Side-chain swaps in a minibinder against a C-type lectin

The binder covered a helix on a C-type lectin domain-containing protein from Pteriomorphia, along with nearby loops and part of the target's N-terminal segment. The helix offered leucine, methionine and tyrosine side chains interspersed with charged ones. All structures described here were modeled, and all binding outcomes were predicted from those models rather than measured.

Target sequence: MRFVLFFTSCLLTFKCAFTEHCSSPYRRIGNGCFIIINDTVSGDAAFAKCLHRGDYLATFETLNEAMLMKYELLKMKTGVHYYIGGRNINRYTPGGDWRWIKQNGDMVKMTYFAFDKGEPNGSLSAPQDCMFFYAARKYSFHSVWCDHGGLVGGYICQRHV

Starting binder sequence: MSEEEEFQKKLQELMERLYNIVKEELEKFGKEKGVEVSDELIEKIAEKVLMDVVEENEELNPSDEELKELVQERLRELLENF

Backbone model:
């Protein structure tokens, strides 16, 4: 009965025999292990909380990775925005200098942008140097404040498979 | 053919049909937006749609039109604002 459903699921996804499992409570999404946390924090706190777990704030270097996570968030329907590891490292450059911040602190240049229309929209006087999946815009990327004065969200931590 | 073998064959056939429909929709999206869509992405999205269909339905015999509508509905929000 339940073993039949499990067996069928593994056969449907033949790759499950070749894909590394994620330790509970982390979920396998694409090629990464993620935990999605609904407790709301600031953007700066989100970075720190993932590091404290031995993780890093999730990064999505390809459209494939971003789309697979967006699919999961749309399915979950929590209504919570989720901070991710995109960061503007230079406010003085027009449009900013957006990087993915990896576990070791490496700053990987973004090669595609899943930003919503009109994003990123921070300024020198109202900086929005953090990034989240914005629930109100179908979990597109939005720039957002990093500090306590800004909008708060949950966050997504990632660890290596 | 055993019942298990017949069920697996139906799932494989459904996956092949889903793959083709998802490919059509995602490649259309890629052309409209100037965004590269890989075969790997198409395959993974088709797998996710298949698993959702299996979880929600016991019957694995939708018409081609029903399947296309299902895929279009599941992808609508995914592709919006991307």
């Amino acid at each position: 009965m339940r073993f039949v459903l499990f067996f069928t699921s593994c056969l449907l996804t033949f790759k499950c025999a070749f894909t590394e499992h994620c330790s509970s409570p982390y979920r396998r999404i694409g090629n990464g292990c993620f935990i999605i946390i609904n407790d709301t924090v600031s953007g700066d706190a989100a970075f720190a909380k993932c590091l404290h777990r031995g993780d890093y704030l999730a990064t999505f270097e390809t459209l494939n990775e971003a789309m697979l996570m967006k699919y999961e968030l749309l399915k979950m329907k929590t209504g919570v925005h989720y901070y991710i590891g995109g960061r503007n490292i230079n406010r003085y450059t027009p449009g900013g200098d957006w990087r993915w911040i990896k576990q070791n602190g490496d700053m990987v240049k973004m090669t595609y942008f899943a930003f919503d229309k009109g994003e990123p929209n921070g300024s020198l006087s109202a900086p929005q140097d953090c990034m989240f999946f914005y629930a109100a815009r179908k979990y597109s990327f939005h720039s957002v404040w990093c500090d306590h004065g800004g909008l708060v969200g949950g966050y997504i931590c990632q660890r290596h498979v | 053919m055993s019942e298990e073998e017949e069920f697996q064959k139906k799932l494989q056939e459904l996956m092949e049909r889903l793959y083709n429909i998802v490919k059509e929709e995602l490649e259309k999206f890629g052309k409209e937006k100037g965004v590269e869509v890989s075969d790997e992405l198409i395959e993974k999205i088709a797998e996710k749609v298949l698993m959702d269909v299996v979880e929600e339905n016991e019957e694995l015999n939708p018409s081609d039109e029903e399947l296309k509508e299902l895929v279009q509905e599941r992808l609508r929000e995914l592709l919006e604002n991307f």

The 82-residue binder had three helices and a short C-terminal tail. Each trial was made from, and compared with, the best design so far, called the baseline.

Trial 1. Three swaps were made in the binder: leucine 26 to phenylalanine, lysine 44 to arginine and asparagine 81 to aspartate. Leu26 had grazed target Met67, and Lys44 had rested on target Leu68. In the tail, Asn81 had lain against target Asp116 and hydrogen-bonded to the backbone of target Arg137. The set was strongly disfavored by the calculation and was dropped. No reliable binding geometry emerged. A carboxylate beside Asp116 may have been repelled, although the other swaps could also have been responsible.

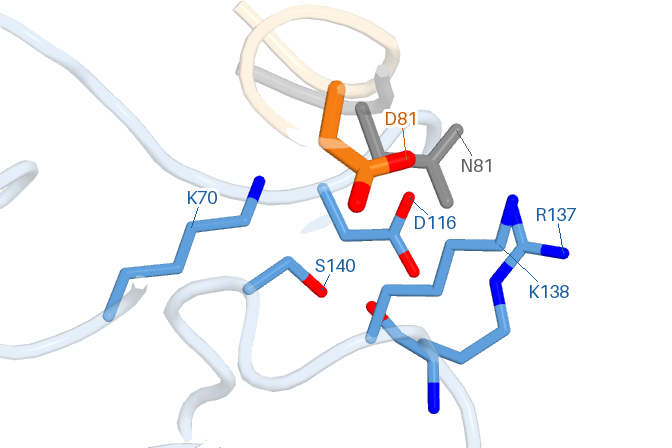
Asparagine 81 to aspartate, with the old side chain in gray, the new one in orange, and target residues including Asp116 and Arg137 in blue. The close-ups each come from a single predicted structure, whose polar contacts are dashed; some don't hold up in repeat predictions, and the text doesn't count them.

Trial 2. In the binder's second helix, the swap was aspartate 52 to asparagine. Asp52 had formed a hydrogen bond with target Tyr71 and a salt bridge with target Lys75. Predicted binding was greatly reduced, and the baseline stood. The variant could not be placed with confidence. Asparagine preserves size and can still hydrogen-bond, so the lost charge was the likely cause.

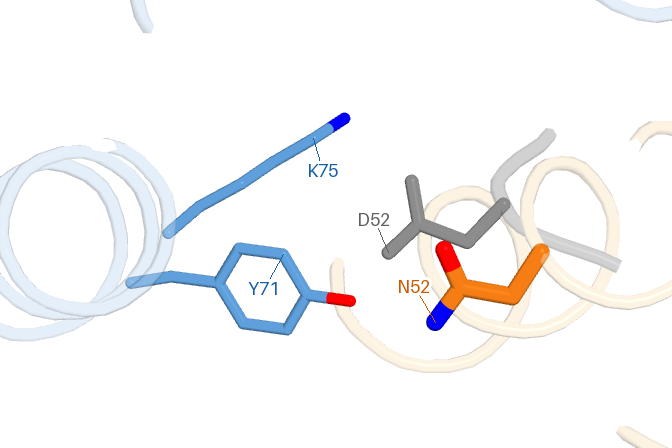
Aspartate 52 to asparagine, overlaid on the earlier pose beside target Tyr71 and Lys75.

Trial 3. Glutamate 40 to asparagine was combined with isoleucine 45 to valine and arginine 74 to valine. All three had only brushed the target: Glu40 at Asn31 and Asn64, Ile45 at Met67, Leu68 and Tyr71, and Arg74 at Tyr71. The combination was predicted to destabilize the complex severely and was discarded. It gave no dependable pose, and such faint contacts did not explain so large a loss.

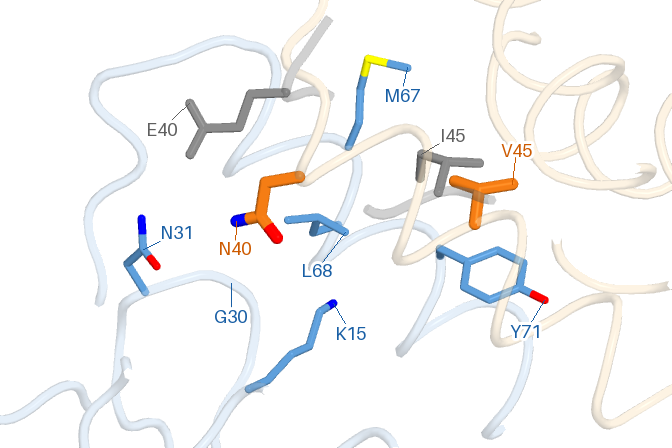
Glutamate 40 to asparagine and isoleucine 45 to valine, with target residues including Asn31, Leu68 and Tyr71.

Trial 4. The swap of valine 37 to leucine altered a residue in the loop between the first two helices that had no steady target contact. Predicted binding was essentially unchanged, so the swap was not kept. Leu37 reached target Asn64 and Met67, and the binder shifted, bringing its Lys33, Ser38 and Glu40 to target Leu63, Asn64 and Gly30, respectively. However, binder Lys48 lost target Tyr71 and its salt bridge to Glu72, while binder Leu41 left Asn64. Gains and losses apparently canceled.

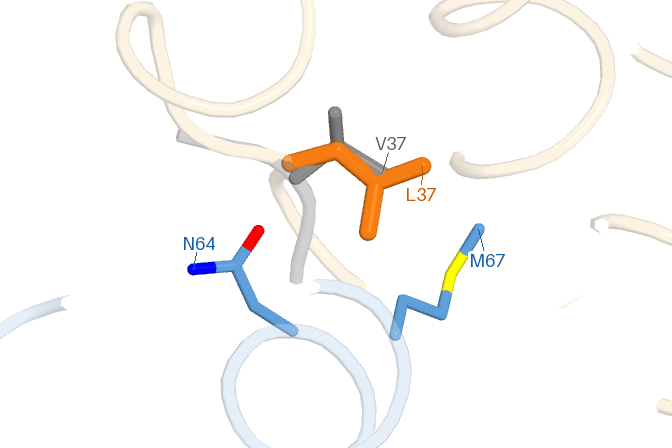
Valine 37 to leucine near target Asn64 and Met67, with the old binder overlaid on the new pose.

Trial 5. In the tail, the swap was glutamate 80 to phenylalanine. Glu80 had leaned on target Lys138 and made a backbone hydrogen bond to target Lys70. The calculation strongly disfavored the change, and glutamate stayed. No trustworthy complex was obtained, but an uncharged aromatic ring plausibly suited these two lysines less well than an acid did.

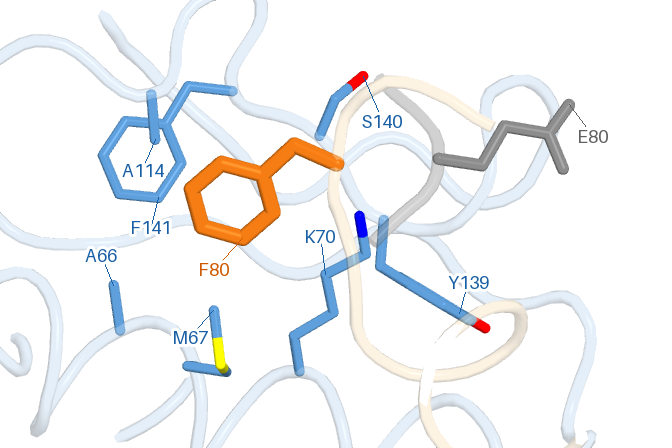
Glutamate 80 to phenylalanine, overlaid on the earlier pose with target residues including Lys70, Ala114 and Phe141.

Trial 6. Asparagine 81 to glutamine lengthened the side chain that had met target Asp116 and the Arg137 backbone. Predicted binding was sharply reduced, so asparagine remained. The variant's position was uncertain. Since both residues carry an amide, the backbone hydrogen bond may have depended on the shorter reach.

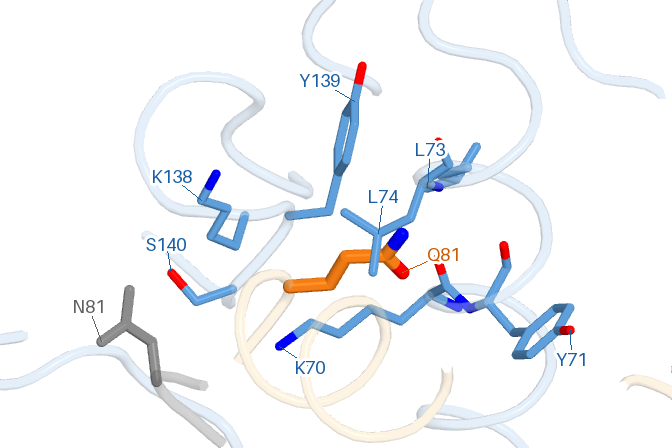
Asparagine 81 to glutamine, overlaid on the earlier pose with target residues including Lys70, Lys138 and Ser140.

Trial 7. In the third helix, the swap was leucine 78 to lysine. Leu78 had nestled among target Met67, Lys70 and Tyr71, with a backbone hydrogen bond to Lys70. Lysine was predicted to destabilize the complex greatly and was rejected. The model found no convincing pose, probably because a positive charge had entered a largely nonpolar site beside another lysine.

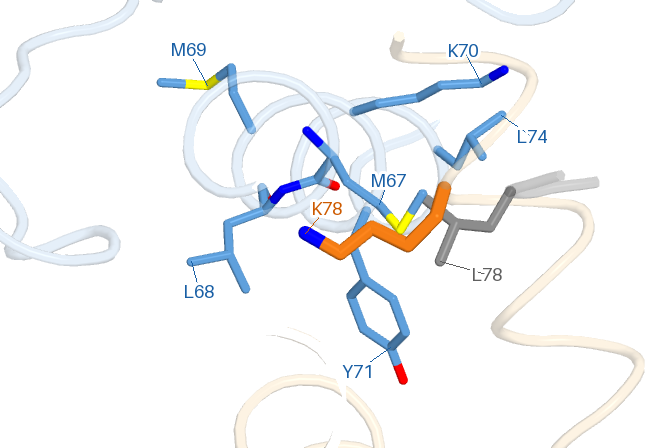
Leucine 78 to lysine, overlaid on the earlier pose with target residues including Met67, Lys70 and Tyr71.

Trial 8. Phenylalanine 7 to threonine and valine 54 to leucine accompanied leucine 78 to phenylalanine. Phe7 had skimmed target Thr8, Val54 had no lasting contact, and Leu78 had sat against target Met67, Lys70 and Tyr71. Predicted binding stayed about level, and the baseline was retained. Phe78 kept leucine's contacts and added target Leu74, suggesting room for a larger hydrophobic group. The binder also shifted and traded contacts: among other changes, its Met15 gained target Phe7, while its Lys48 and Asp52 lost their bonds to target Glu72 and Tyr71, respectively.

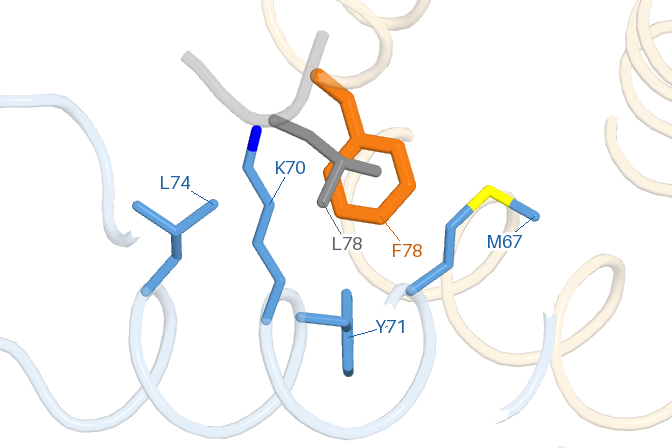
Leucine 78 to phenylalanine among target Met67, Lys70, Tyr71 and Leu74.

Trial 9. The swaps were methionine 51 to arginine, glutamate 55 to aspartate and glutamate 80 to threonine. Met51 had lightly touched target Ser9, Glu55 had formed a salt bridge with target Lys75, and Glu80 had met target Lys70 and Lys138. The trio was heavily disfavored by the calculation and set aside. No reliable pose resulted. Shortening one acid and removing another may have weakened attraction to the target lysines, but no swap was isolated.

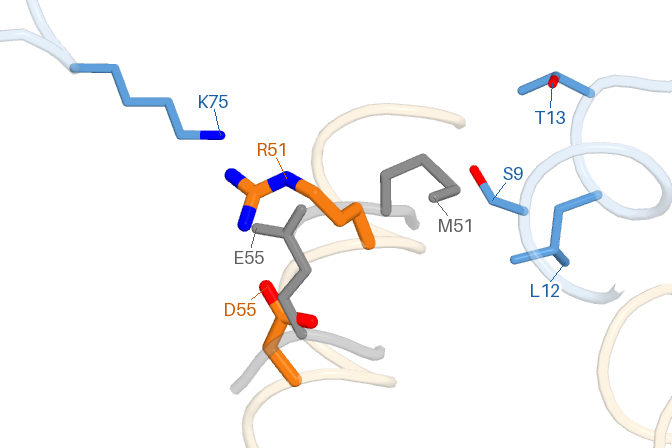
Methionine 51 to arginine and glutamate 55 to aspartate, overlaid on the earlier pose with target Ser9, Leu12, Thr13 and Lys75.

Trial 10. Valine 37 to leucine and isoleucine 45 to valine returned, together with glutamate 58 to leucine. Val37 and Glu58 had lacked steady contacts, and Ile45 had grazed target Met67, Leu68 and Tyr71. Predicted binding was improved, and all three swaps entered the baseline. Leu37 settled against target Asn64 and Met67, Val45 met target Tyr71, and Leu58 made no steady contact. The binder shifted with the same exchanges as in trial 4. Because Leu37 alone had been neutral, the gain presumably required at least one of the other swaps, perhaps through the fit of Val45 against Tyr71.

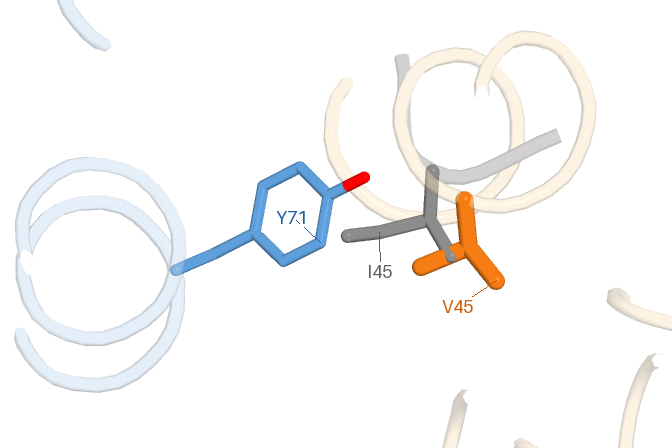
Isoleucine 45 to valine beside target Tyr71, with the old binder overlaid on the new pose.

Trial 11. Glutamate 77 to aspartate shortened an acid in the third helix. In the current baseline, Glu77 had touched target Leu74 and Lys138 and made a backbone hydrogen bond to target Lys70. The swap was predicted to stabilize the complex and was carried forward. Asp77 preserved those contacts and restored a salt bridge to Lys138 that the starting design had possessed, while binder Lys48 regained target Tyr71. The shorter acid probably matched the shifted pose better.

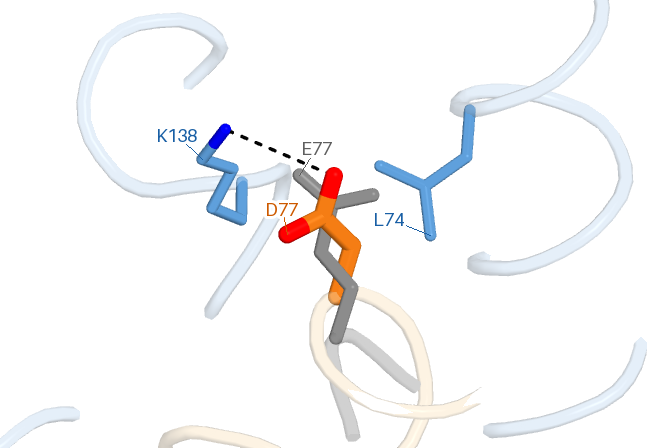
Glutamate 77 to aspartate beside target Leu74 and Lys138.

Trial 12. Serine 38 to threonine was joined by glutamate 40 to aspartate and phenylalanine 82 to leucine. Ser38 had hydrogen-bonded to target Asn64, and Glu40 had bonded to the target's Gly30 backbone while resting on Leu68. The terminal Phe82 had covered target Leu63, Ala66, Met67, Lys70 and Ala114. Predicted binding was greatly reduced, and none of the swaps was kept. The binder adopted a different pose in which all three new residues lacked steady contacts. Though chemically conservative, the swaps may together have spoiled hydrogen-bond geometry and packing.

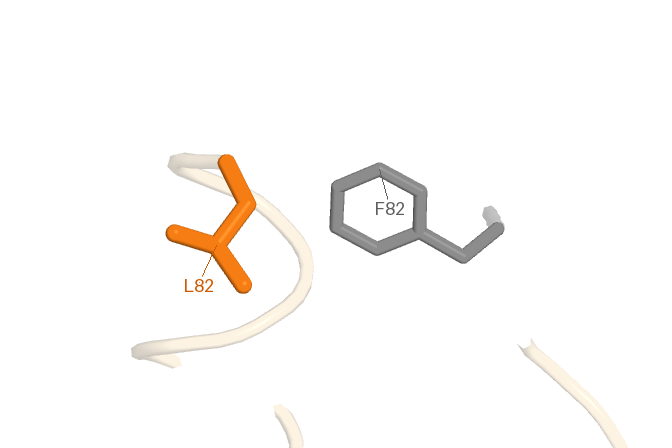
Phenylalanine 82 to leucine, with the old binder overlaid on the new pose and no target residue near enough to draw.

Trial 13. Phenylalanine 82 to asparagine, made alone, replaced the ring that had spanned the target patch around Leu63, Met67 and Ala114. It was strongly disfavored by the calculation, leaving the baseline intact. The binder could not be positioned reliably. A small polar amide was probably a poor substitute on this mostly hydrophobic surface.

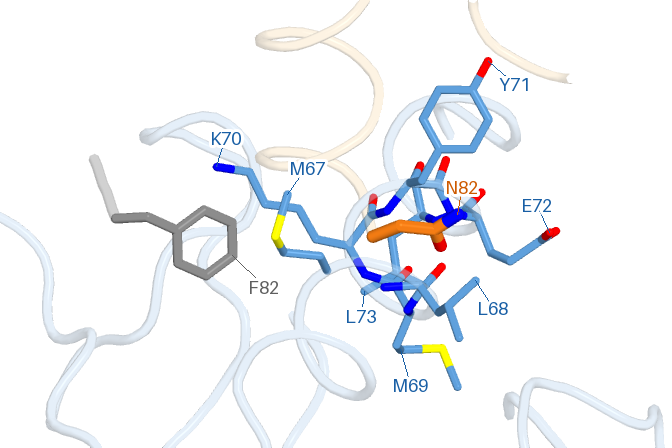
Phenylalanine 82 to asparagine, overlaid on the earlier pose with target residues including Met67, Lys70 and Tyr71.

Trial 14. This trial combined glutamate 36 to glutamine, leucine 41 to valine and glutamate 47 to lysine. Glu36 had brushed target Asn64, Leu41 had pressed on target Met67 and Leu68, and Glu47 had grazed target Phe6. The set was predicted to destabilize the complex substantially and was dropped. Val41 kept both partners, it and Gln36 engaged Asn64, and binder Asn81 reached target Ser140. Yet the shifted binder pulled its Phe29 and Leu37 off Met67, and its Asp77 lost the bond to target Lys70. Those losses may have outweighed the gains.

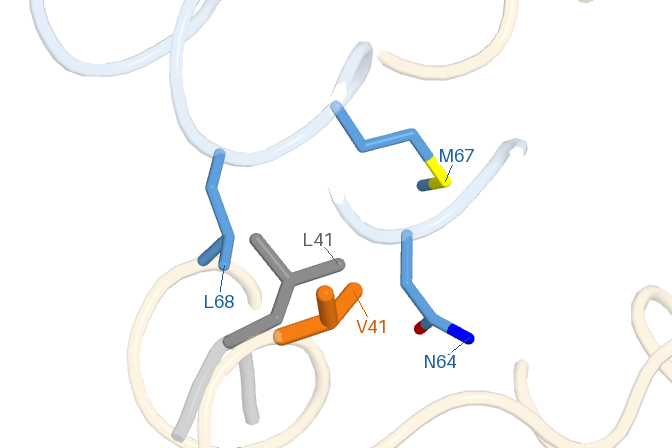
Leucine 41 to valine beside target Asn64, Met67 and Leu68.

Trial 15. Valine 45 to leucine came with aspartate 77 to glutamine and phenylalanine 82 to valine. Val45 had touched target Tyr71, Asp77 had engaged target Lys70, Leu74 and Lys138, and Phe82 had covered the patch around target Met67. The calculation disfavored this variant by a wide margin, so the baseline held. No credible pose was found. Losing the salt bridge and the aromatic ring were both plausible causes, though the three swaps could not be separated.

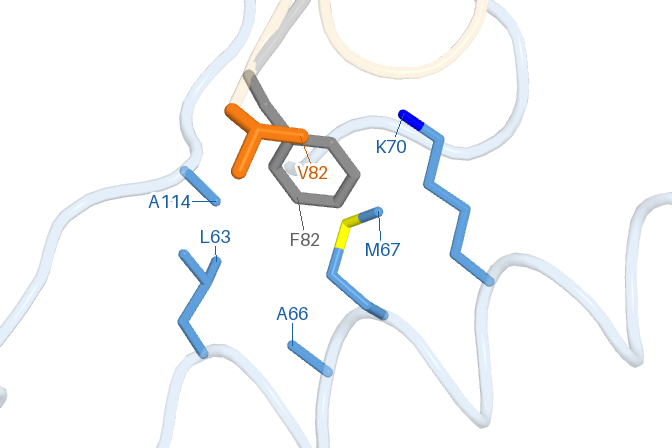
Phenylalanine 82 to valine with target Leu63, Ala66, Met67, Lys70 and Ala114.

Trial 16. Glutamate 59 to aspartate changed a binder loop residue with no steady target contact. Predicted binding was greatly improved, and the variant became the baseline. Asp59 had no steady contact either, although binder Asn81 regained its hydrogen bond to the backbone of target Arg137. An indirect effect on the binder's conformation was possible, but the contacts did not explain the size of the gain.

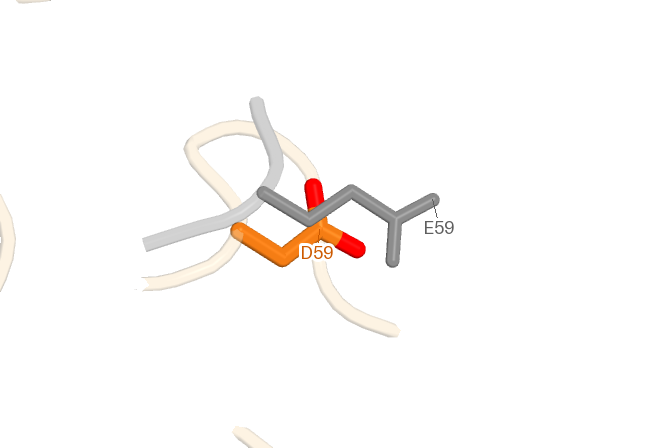
Glutamate 59 to aspartate, with the old binder overlaid on the new pose and no target residue within drawing range.

The best design was that of trial 16, carrying Leu37, Val45, Leu58, Asp59 and Asp77. Its interface was modeled with confidence, and its predicted binding was far better than the starting design's.

Final binder sequence: MSEEEEFQKKLQELMERLYNIVKEELEKFGKEKGVELSDELIEKVAEKVLMDVVEENLDLNPSDEELKELVQERLRDLLENF

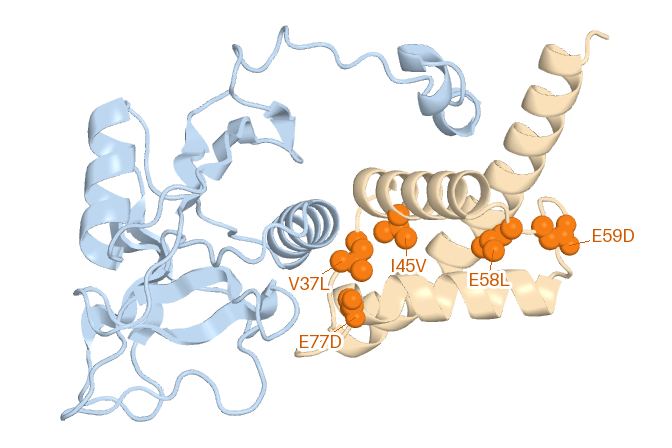
The final complex, with the target in pale blue, the binder in pale orange and side chains that differ from the start as orange spheres.

Overall, the predictions favored hydrophobic cover for target Leu63, Met67, Leu68 and Tyr71, supplied by binder Phe29, Val35, Leu37, Leu41, Val45, Leu78 and Phe82. Binder position 78 appeared to accept leucine or phenylalanine, whereas every variant lacking Phe82 fared poorly. Around this core, the favored design placed hydrogen-bonding Ser38 and Glu40 at target Asn64 and Gly30, a short acid at position 77 beside target Lys138, and Asn81 against target Arg137. Aspartate was also preferred at binder position 59, for reasons that remained unclear. The calculations argued against lysine at binder position 78, an aromatic ring at 80, a longer amide at 81, a small polar residue at 82 and, at least in the starting pose, neutralizing Asp52 beside target Lys75.